Interviewer: The target is the ribosomal silencing factor RsfS from Phycisphaerae: MSLSYTKSDPNQLRDFAVEAARLLADRRCEDVRLLDVRGLSQVCDYVLIGSGTSDRQMKSLAGELEDLGATHAHNCFRSSRDVSATWIVVDFVDLVTHLFEPGQRAYYDLESLWSDAPDVAWQRDEPPASGGG

The starting minibinder is: MSEEEIRKIIKEEASQPLRDFVKKQGISEEIIEEVIERFNLFALEVQLGIIKHIQEGKIKDFEMLEALLGVGR

Co-folded model of the target and the binder:
């Protein structure tokens, strides 16, 4: 069986995707975006995009993402971390993660394919600001 | 042009440019058919964006397309 599909509920998948986004930010990726592509794609539910800091950092982070997926019962189907230093894909089927060098991100323009996808909030909660209403 | 006309164009015309791109990469006809099947699982706007990226050279090789479409899953 070459395909890995999870039957976890939608909240569990979203929680995994949010944790993956937070991991990228914790590792100093810039411009981290988590996109809900369920309205645009039948092949995955979320796309995560981040700008890495170096090829070494991105390869290490890809491994951490694979480990995170395993603990959330979202095994990595495919990873390009051993092939590319400028664009790495970590494919969990329902979540697809893209790590780019900043210049490569603008060149590929991946985000424009998903322009209608809502962003998913992933940052950790902060005390709410006073309501100025 | 109506959305119906655009969708017909995508099915008839996008298949050929996408097919041509993949053939240039040396990919077998069997895998090309999987590419087409996967491509059809995306909304029209994403399909159009992919074709535009191919035409503009932003999708450089089959590995990029494979990643975008989830080929081989």
């Amino acid at each position: 069986m070459s395909l890995s599909y999870t039957k976890s509920d939608p909240n569990q998948l979203r929680d995994f995707a949010v944790e993956a986004a937070r991991l990228l930010a914790d590792r100093r990726c810039e411009d981290v975006r988590l996109l809900d592509v369920r309205g645009l794609s039948q092949v995955c539910d979320y796309v995560l995009i981040g700008s890495g800091t170096s090829d070494r950092q991105m390869k290490s982070l890809a491994g951490e993402l694979e480990d995170l997926g395993a603990t959330h019962a979202h095994n990595c189907f495919r990873s390009s971390r051993d092939v590319s230093a400028t664009w790495i894909v970590v494919d969990f089927v329902d979540l697809v993660t893209h790590l780019f060098e900043p210049g490569q991100r603008a060149y590929y323009d991946l985000e424009s394919l998903w322009s209608d996808a809502p962003d998913v909030a992933w940052q950790r909660d902060e005390p709410p600001a006073s309501g100025g209403g | 042009m109506s959305e119906e006309e655009i969708r017909k164009i995508i099915k008839e015309e996008a298949s050929q440019p996408l097919r041509d791109f993949v053939k240039k990469q040396g990919i077998s006809e069997e895998i090309i058919e999987e590419v087409i099947e996967r491509f059809n699982l995306f909304a029209l706007e994403v399909q159009l964006g992919i074709i535009k990226h191919i035409q503009e050279g932003k999708i450089k090789d089959f590995e990029m397309l494979e990643a975008l479409l989830g080929v081989g899953r």

Where do they meet?

Designer: Binder residues 41–43 lie along the target's L40–V43 loop. Binder helix 3 covers target L113 and W114, while helix 4 and the tail cross the target's strands. All structures and outcomes here are model predictions, not assay measurements.

Interviewer: What does the first trial, E63→Y/L69→A, do?

Designer: Computed binding goes down sharply. These helix 4 residues only graze target V83 and V43, yet the variant cannot be placed reliably. The contacts don't explain it.

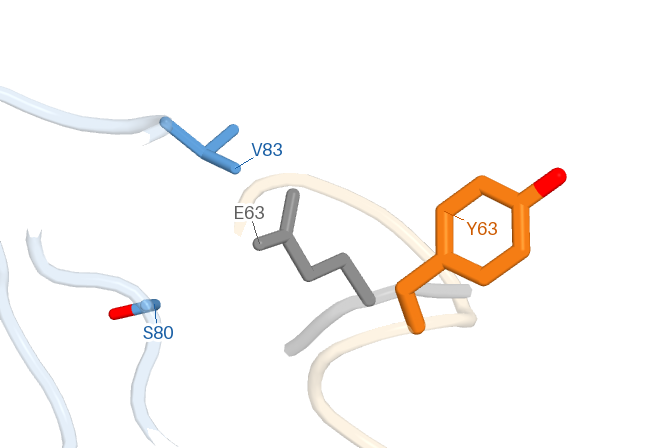
E63→Y overlaid near target S80 and V83, with the old side chain gray, the new orange and the target blue. In every panel, a dashed line is a polar contact in that particular model; the discussion ignores those that don't recur across predictions.

Interviewer: And E66→N/R73→V?

Designer: It ranks far worse. In helix 4, N66 trades a salt bridge to target R78 for a backbone hydrogen bond. The tail's R73 bridges to target D91, hydrogen-bonds to the V43 and V93 backbones and rests against F77 and V93. Short, uncharged valine loses all that.

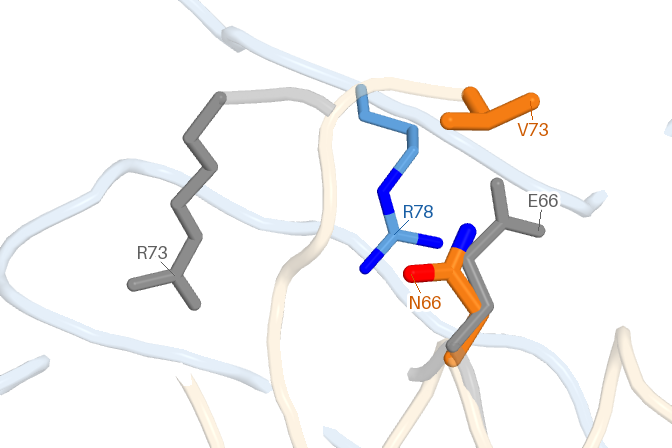
R73→V and E66→N beside target R78.

Interviewer: How about F42→W/K58→L?

Designer: The pair is predicted to be strongly deleterious, with no dependable pose. Both are loop positions. Tryptophan may crowd F42's space among target S41, V43 and W114, and leucine cannot keep K58's salt bridge to target D109.

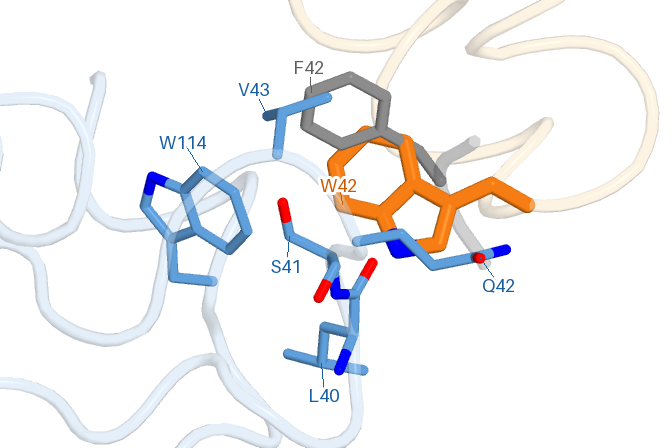
F42→W overlaid near target S41, V43 and W114.

Interviewer: What about A43→E/R73→S?

Designer: It ranks much worse, and its placement is uncertain. Glutamate brings charge to where A43 meets hydrophobic target L40, while serine is probably too short for arginine's partners.

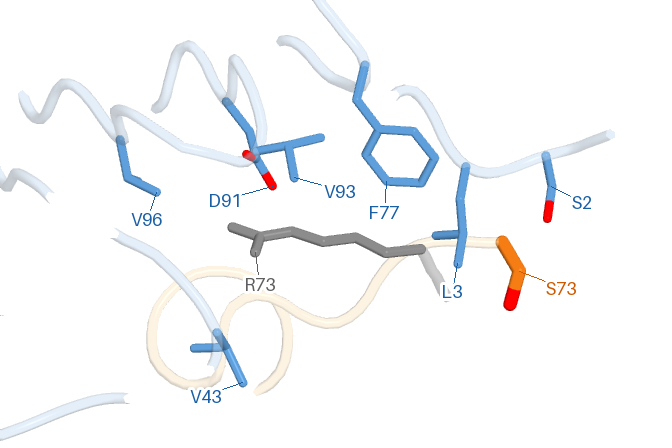
R73→S overlaid near target F77, D91 and V93.

Interviewer: What follows from E45→K/M64→P?

Designer: Computed binding goes down steeply, and no reliable complex emerges. Lysine would remove a like-charge pairing with target D116, but proline may disrupt helix 4, where M64 touches target W87 and Y108.

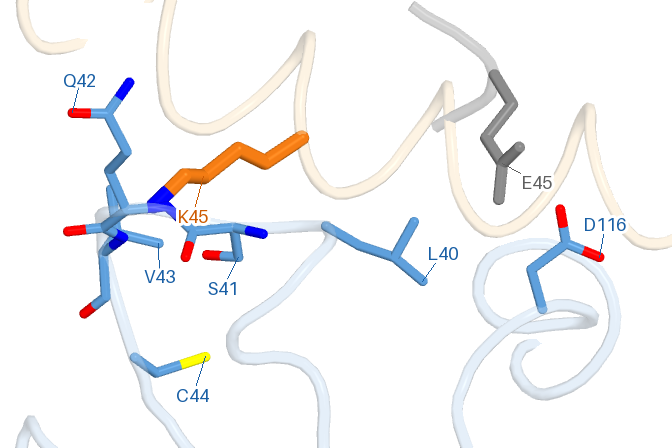
E45→K overlaid near target L40 and D116.

Interviewer: And F42→V/L69→W?

Designer: This ranks far worse, in a different pose. Position 42 leaves target S41, V43 and W114 and merely brushes R78, while W69 settles against target S80, W87 and V89. The new contacts apparently don't compensate.

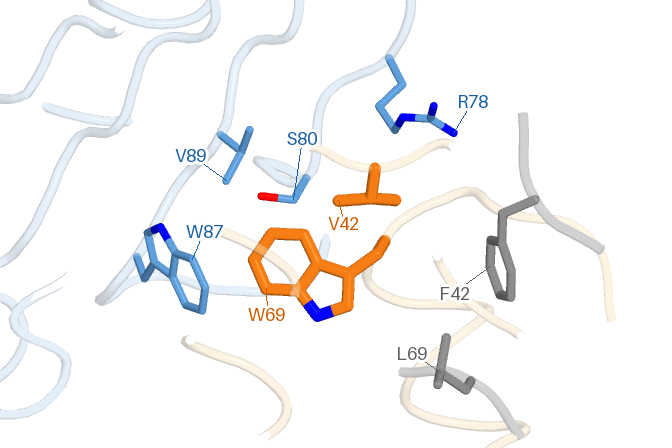
F42→V and L69→W with target R78, S80, W87 and V89.

Interviewer: How does F42→Y/H53→K fare?

Designer: It is predicted to be neutral, so the starting design stays. Tyrosine keeps phenylalanine's contacts. In helix 3, K53 retains histidine's hydrogen bonds to the target's Y108 and D109 backbones and adds one to S112, but binder K58 loses its salt bridge.

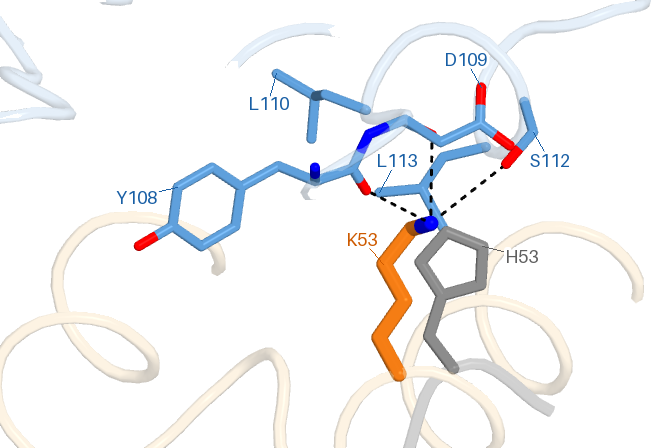
H53→K near target Y108, D109 and S112.

Interviewer: What about G49→I/A67→Q?

Designer: Computed binding goes down heavily, leaving the pose unresolved. G49, in helix 3, skims target L113, and A67, in helix 4, sits against target V89. Branched isoleucine or the longer, polar glutamine may fit poorly.

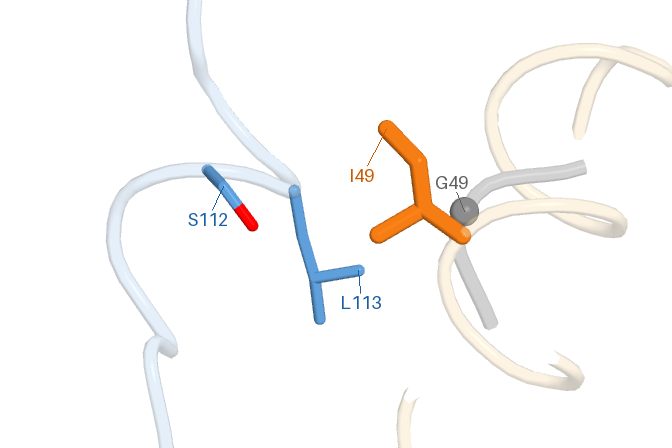
G49→I overlaid near target S112 and L113.

Interviewer: And G49→K/L68→I?

Designer: Computed binding goes up, making this the best design so far. K49 lies along target L113, hydrogen-bonds to S115 and forms a salt bridge with D116. In helix 4, I68 keeps leucine's contact with target L113 and adds L110. Either swap could be responsible.

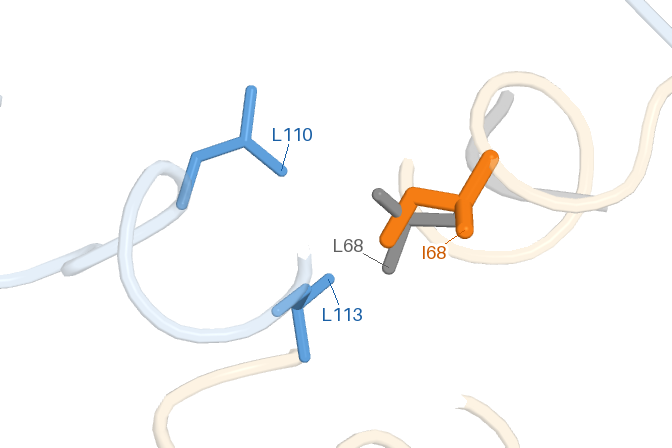
L68→I beside target L110 and L113.

Interviewer: From there, what does K49→N/R73→M do?

Designer: It ranks far worse. Asparagine reaches the target's S112 and L113 backbones but gives up S115 and D116. Methionine is long, yet lacks arginine's charge and hydrogen-bond donors, and only grazes target R78.

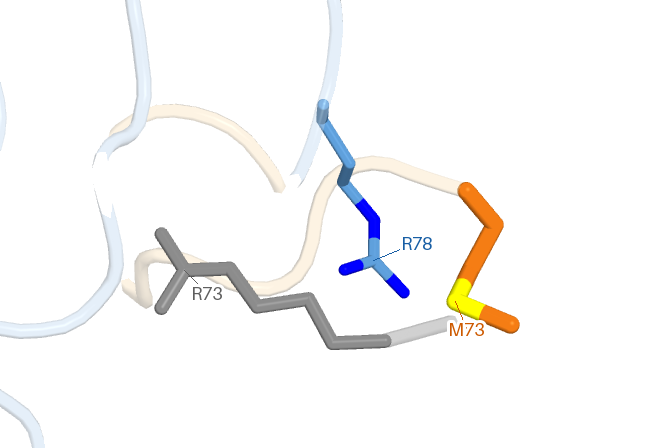
R73→M near target R78.

Interviewer: How about K49→R/K58→Q?

Designer: Computed binding holds about level, and neither swap is kept. Arginine preserves lysine's contacts and adds a hydrogen bond to the target's L113 backbone. Q58 exchanges the salt bridge with target D109 for contacts with Y107 and Y108, suggesting that bridge is dispensable.

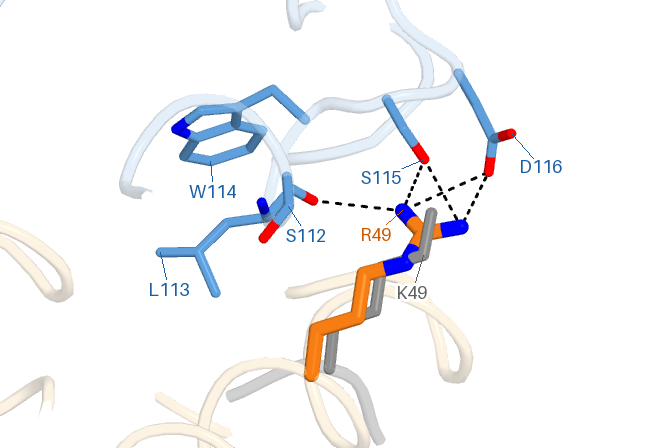
K49→R near target L113, S115 and D116.

Interviewer: And R38→L/H53→K?

Designer: This is predicted to be beneficial and becomes the best design so far. Position 38, in helix 2, just brushes target V43 either way. Compared with histidine, K53 adds hydrogen bonds to target S112 and the Y108 backbone. Binder K58 gains target Y107 and M64 gains F100, although K49 loses its salt bridge and I68 loses L110. H53→K appeared in a neutral pair earlier, so credit remains unclear.

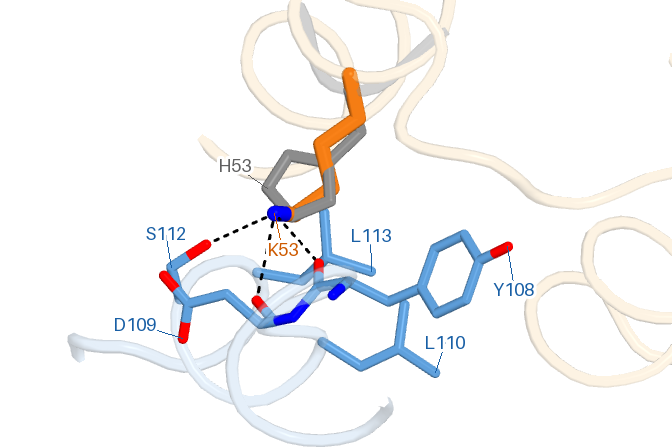
H53→K beside target Y108, D109, S112 and L113.

Interviewer: What happens with K58→Y/R73→Y?

Designer: It ranks much worse than the best design so far. Y58 still touches target Y107 but drops the hydrogen bond to its backbone. Y73 loses the whole arginine network, so an aromatic ring seems no substitute.

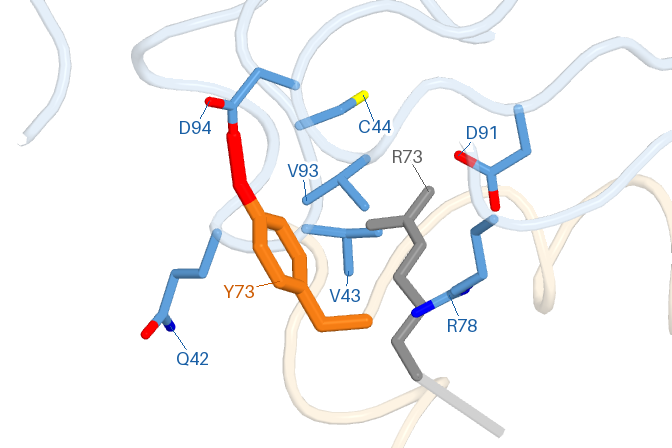
R73→Y near target R78, D91 and V93.

Interviewer: And A67→S/R73→E?

Designer: The prediction is strongly deleterious, without a trustworthy pose. Serine adds polarity against target W87 and V89, and glutamate would likely repel target D91.

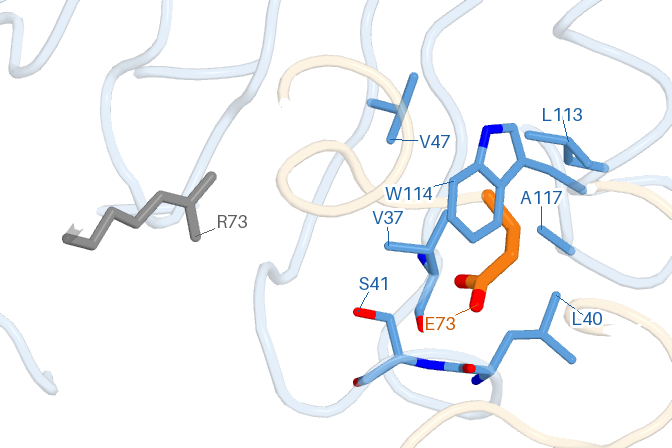
R73→E overlaid near target L40, L113 and W114.

Interviewer: What about A43→M/M64→L?

Designer: Computed binding goes down. M43 keeps alanine's contact and backbone hydrogen bond with target L40. L64 holds target W87 and Y108 but loses F100 and L110, perhaps because branched leucine lacks methionine's flexible reach.

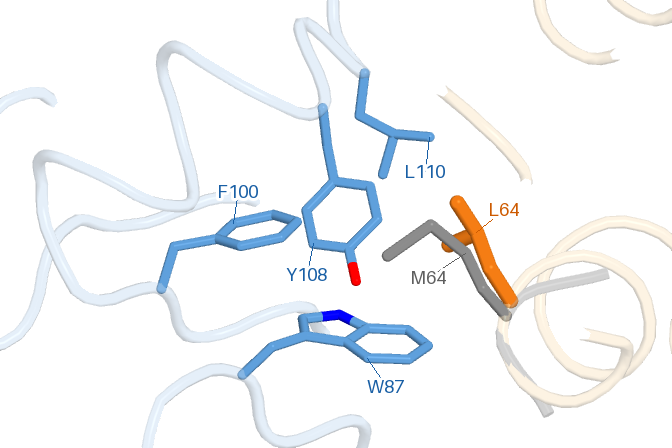
M64→L among target W87, F100, Y108 and L110.

Interviewer: How does E45→L/R73→L rank?

Designer: Far worse. Leucine at 45 removes the like charge near target D116 but also loses the contact with L40. L73 finds no lasting partner on the target, plausibly the larger cost.

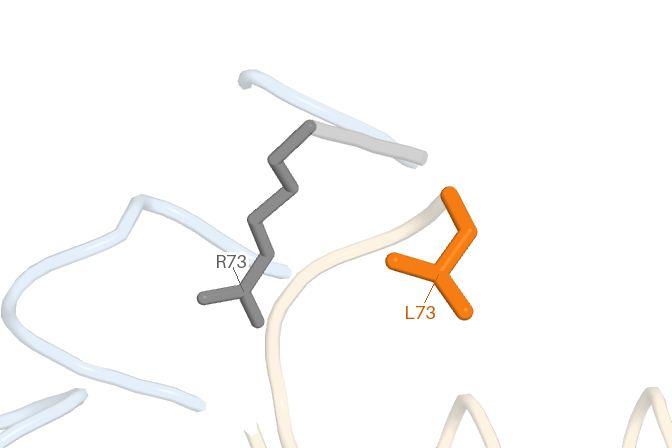
R73→L, with no target residue close enough to draw.

Interviewer: And E45→H/I68→F?

Designer: Computed binding goes down sharply, and the pose shifts. H45 hydrogen-bonds to target D116, and F68 adds target W87, Y108 and L110 to its L113 contact. However, binder E63 and M64 both lose W87, so the ring may be displacing its neighbors.

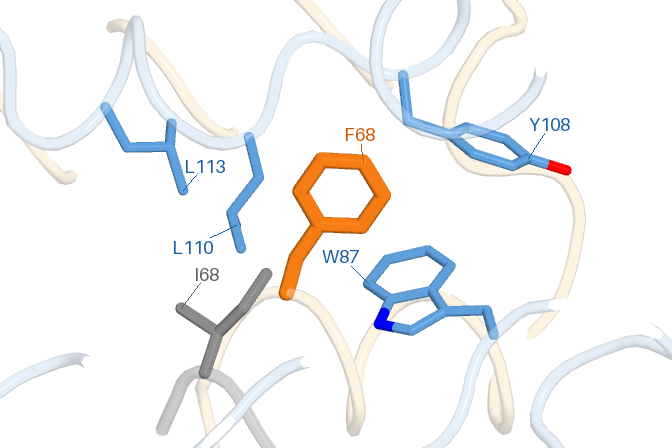
I68→F among target W87, Y108, L110 and L113.

Interviewer: What does K60→F/L69→P do?

Designer: It is predicted to be highly deleterious, and the binder's position becomes uncertain. Phenylalanine replaces a loop lysine lying against target Y108, and proline may distort helix 4.

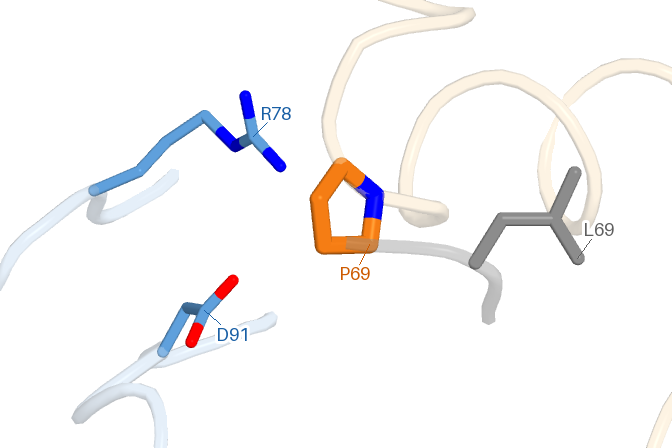
L69→P overlaid near target R78 and D91.

Interviewer: Which design comes out best overall?

Designer: The one carrying R38→L/G49→K/H53→K/L68→I. It ranks far better than the start, with a confidently predicted interface: MSEEEIRKIIKEEASQPLRDFVKKQGISEEIIEEVIELFNLFALEVQLKIIKKIQEGKIKDFEMLEAILGVGR

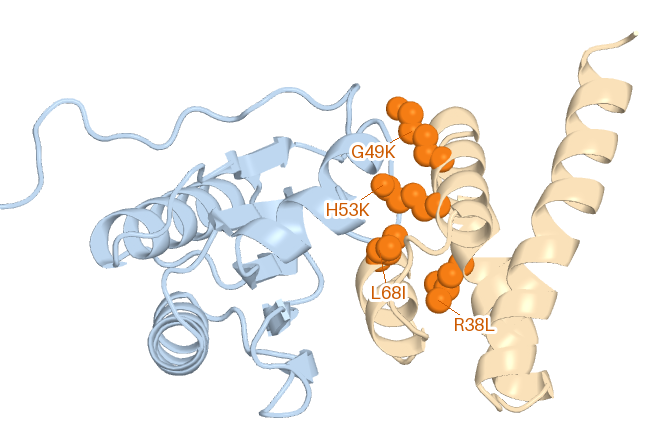
The final complex, with the target pale blue, the binder pale orange and the changed side chains as orange spheres.

Interviewer: So what does this target want from a binder?

Designer: The predictions favor arginine at binder position 73, pairing with target D91 and donating hydrogen bonds to the V43 and V93 backbones. Every trial replacing it ranks far worse, though each includes another swap. They also favor backbone pairing from binder L41 and A43 to target Q42 and L40, with phenylalanine or tyrosine at 42 against W114.

Along the target's 107–116 stretch, they favor long, basic side chains that lie across L113 and end in hydrogen bonds: lysine or arginine at binder 49, and lysine at 53. Binder V46 and I50 add hydrophobic cover. In helix 4, they favor flexible methionine at 64, small alanine at 67 and an aliphatic residue at 68, together covering the hydrophobic patch around target W87, V89, F100 and L113.

Since the swaps come in pairs, the cautions are inferences: avoid prolines in helix 4, polar residues at 67, large rings at 68 or 69, and replacing L69 just because it hardly touches the target. Added contacts are not enough when the predicted pose moves to accommodate them.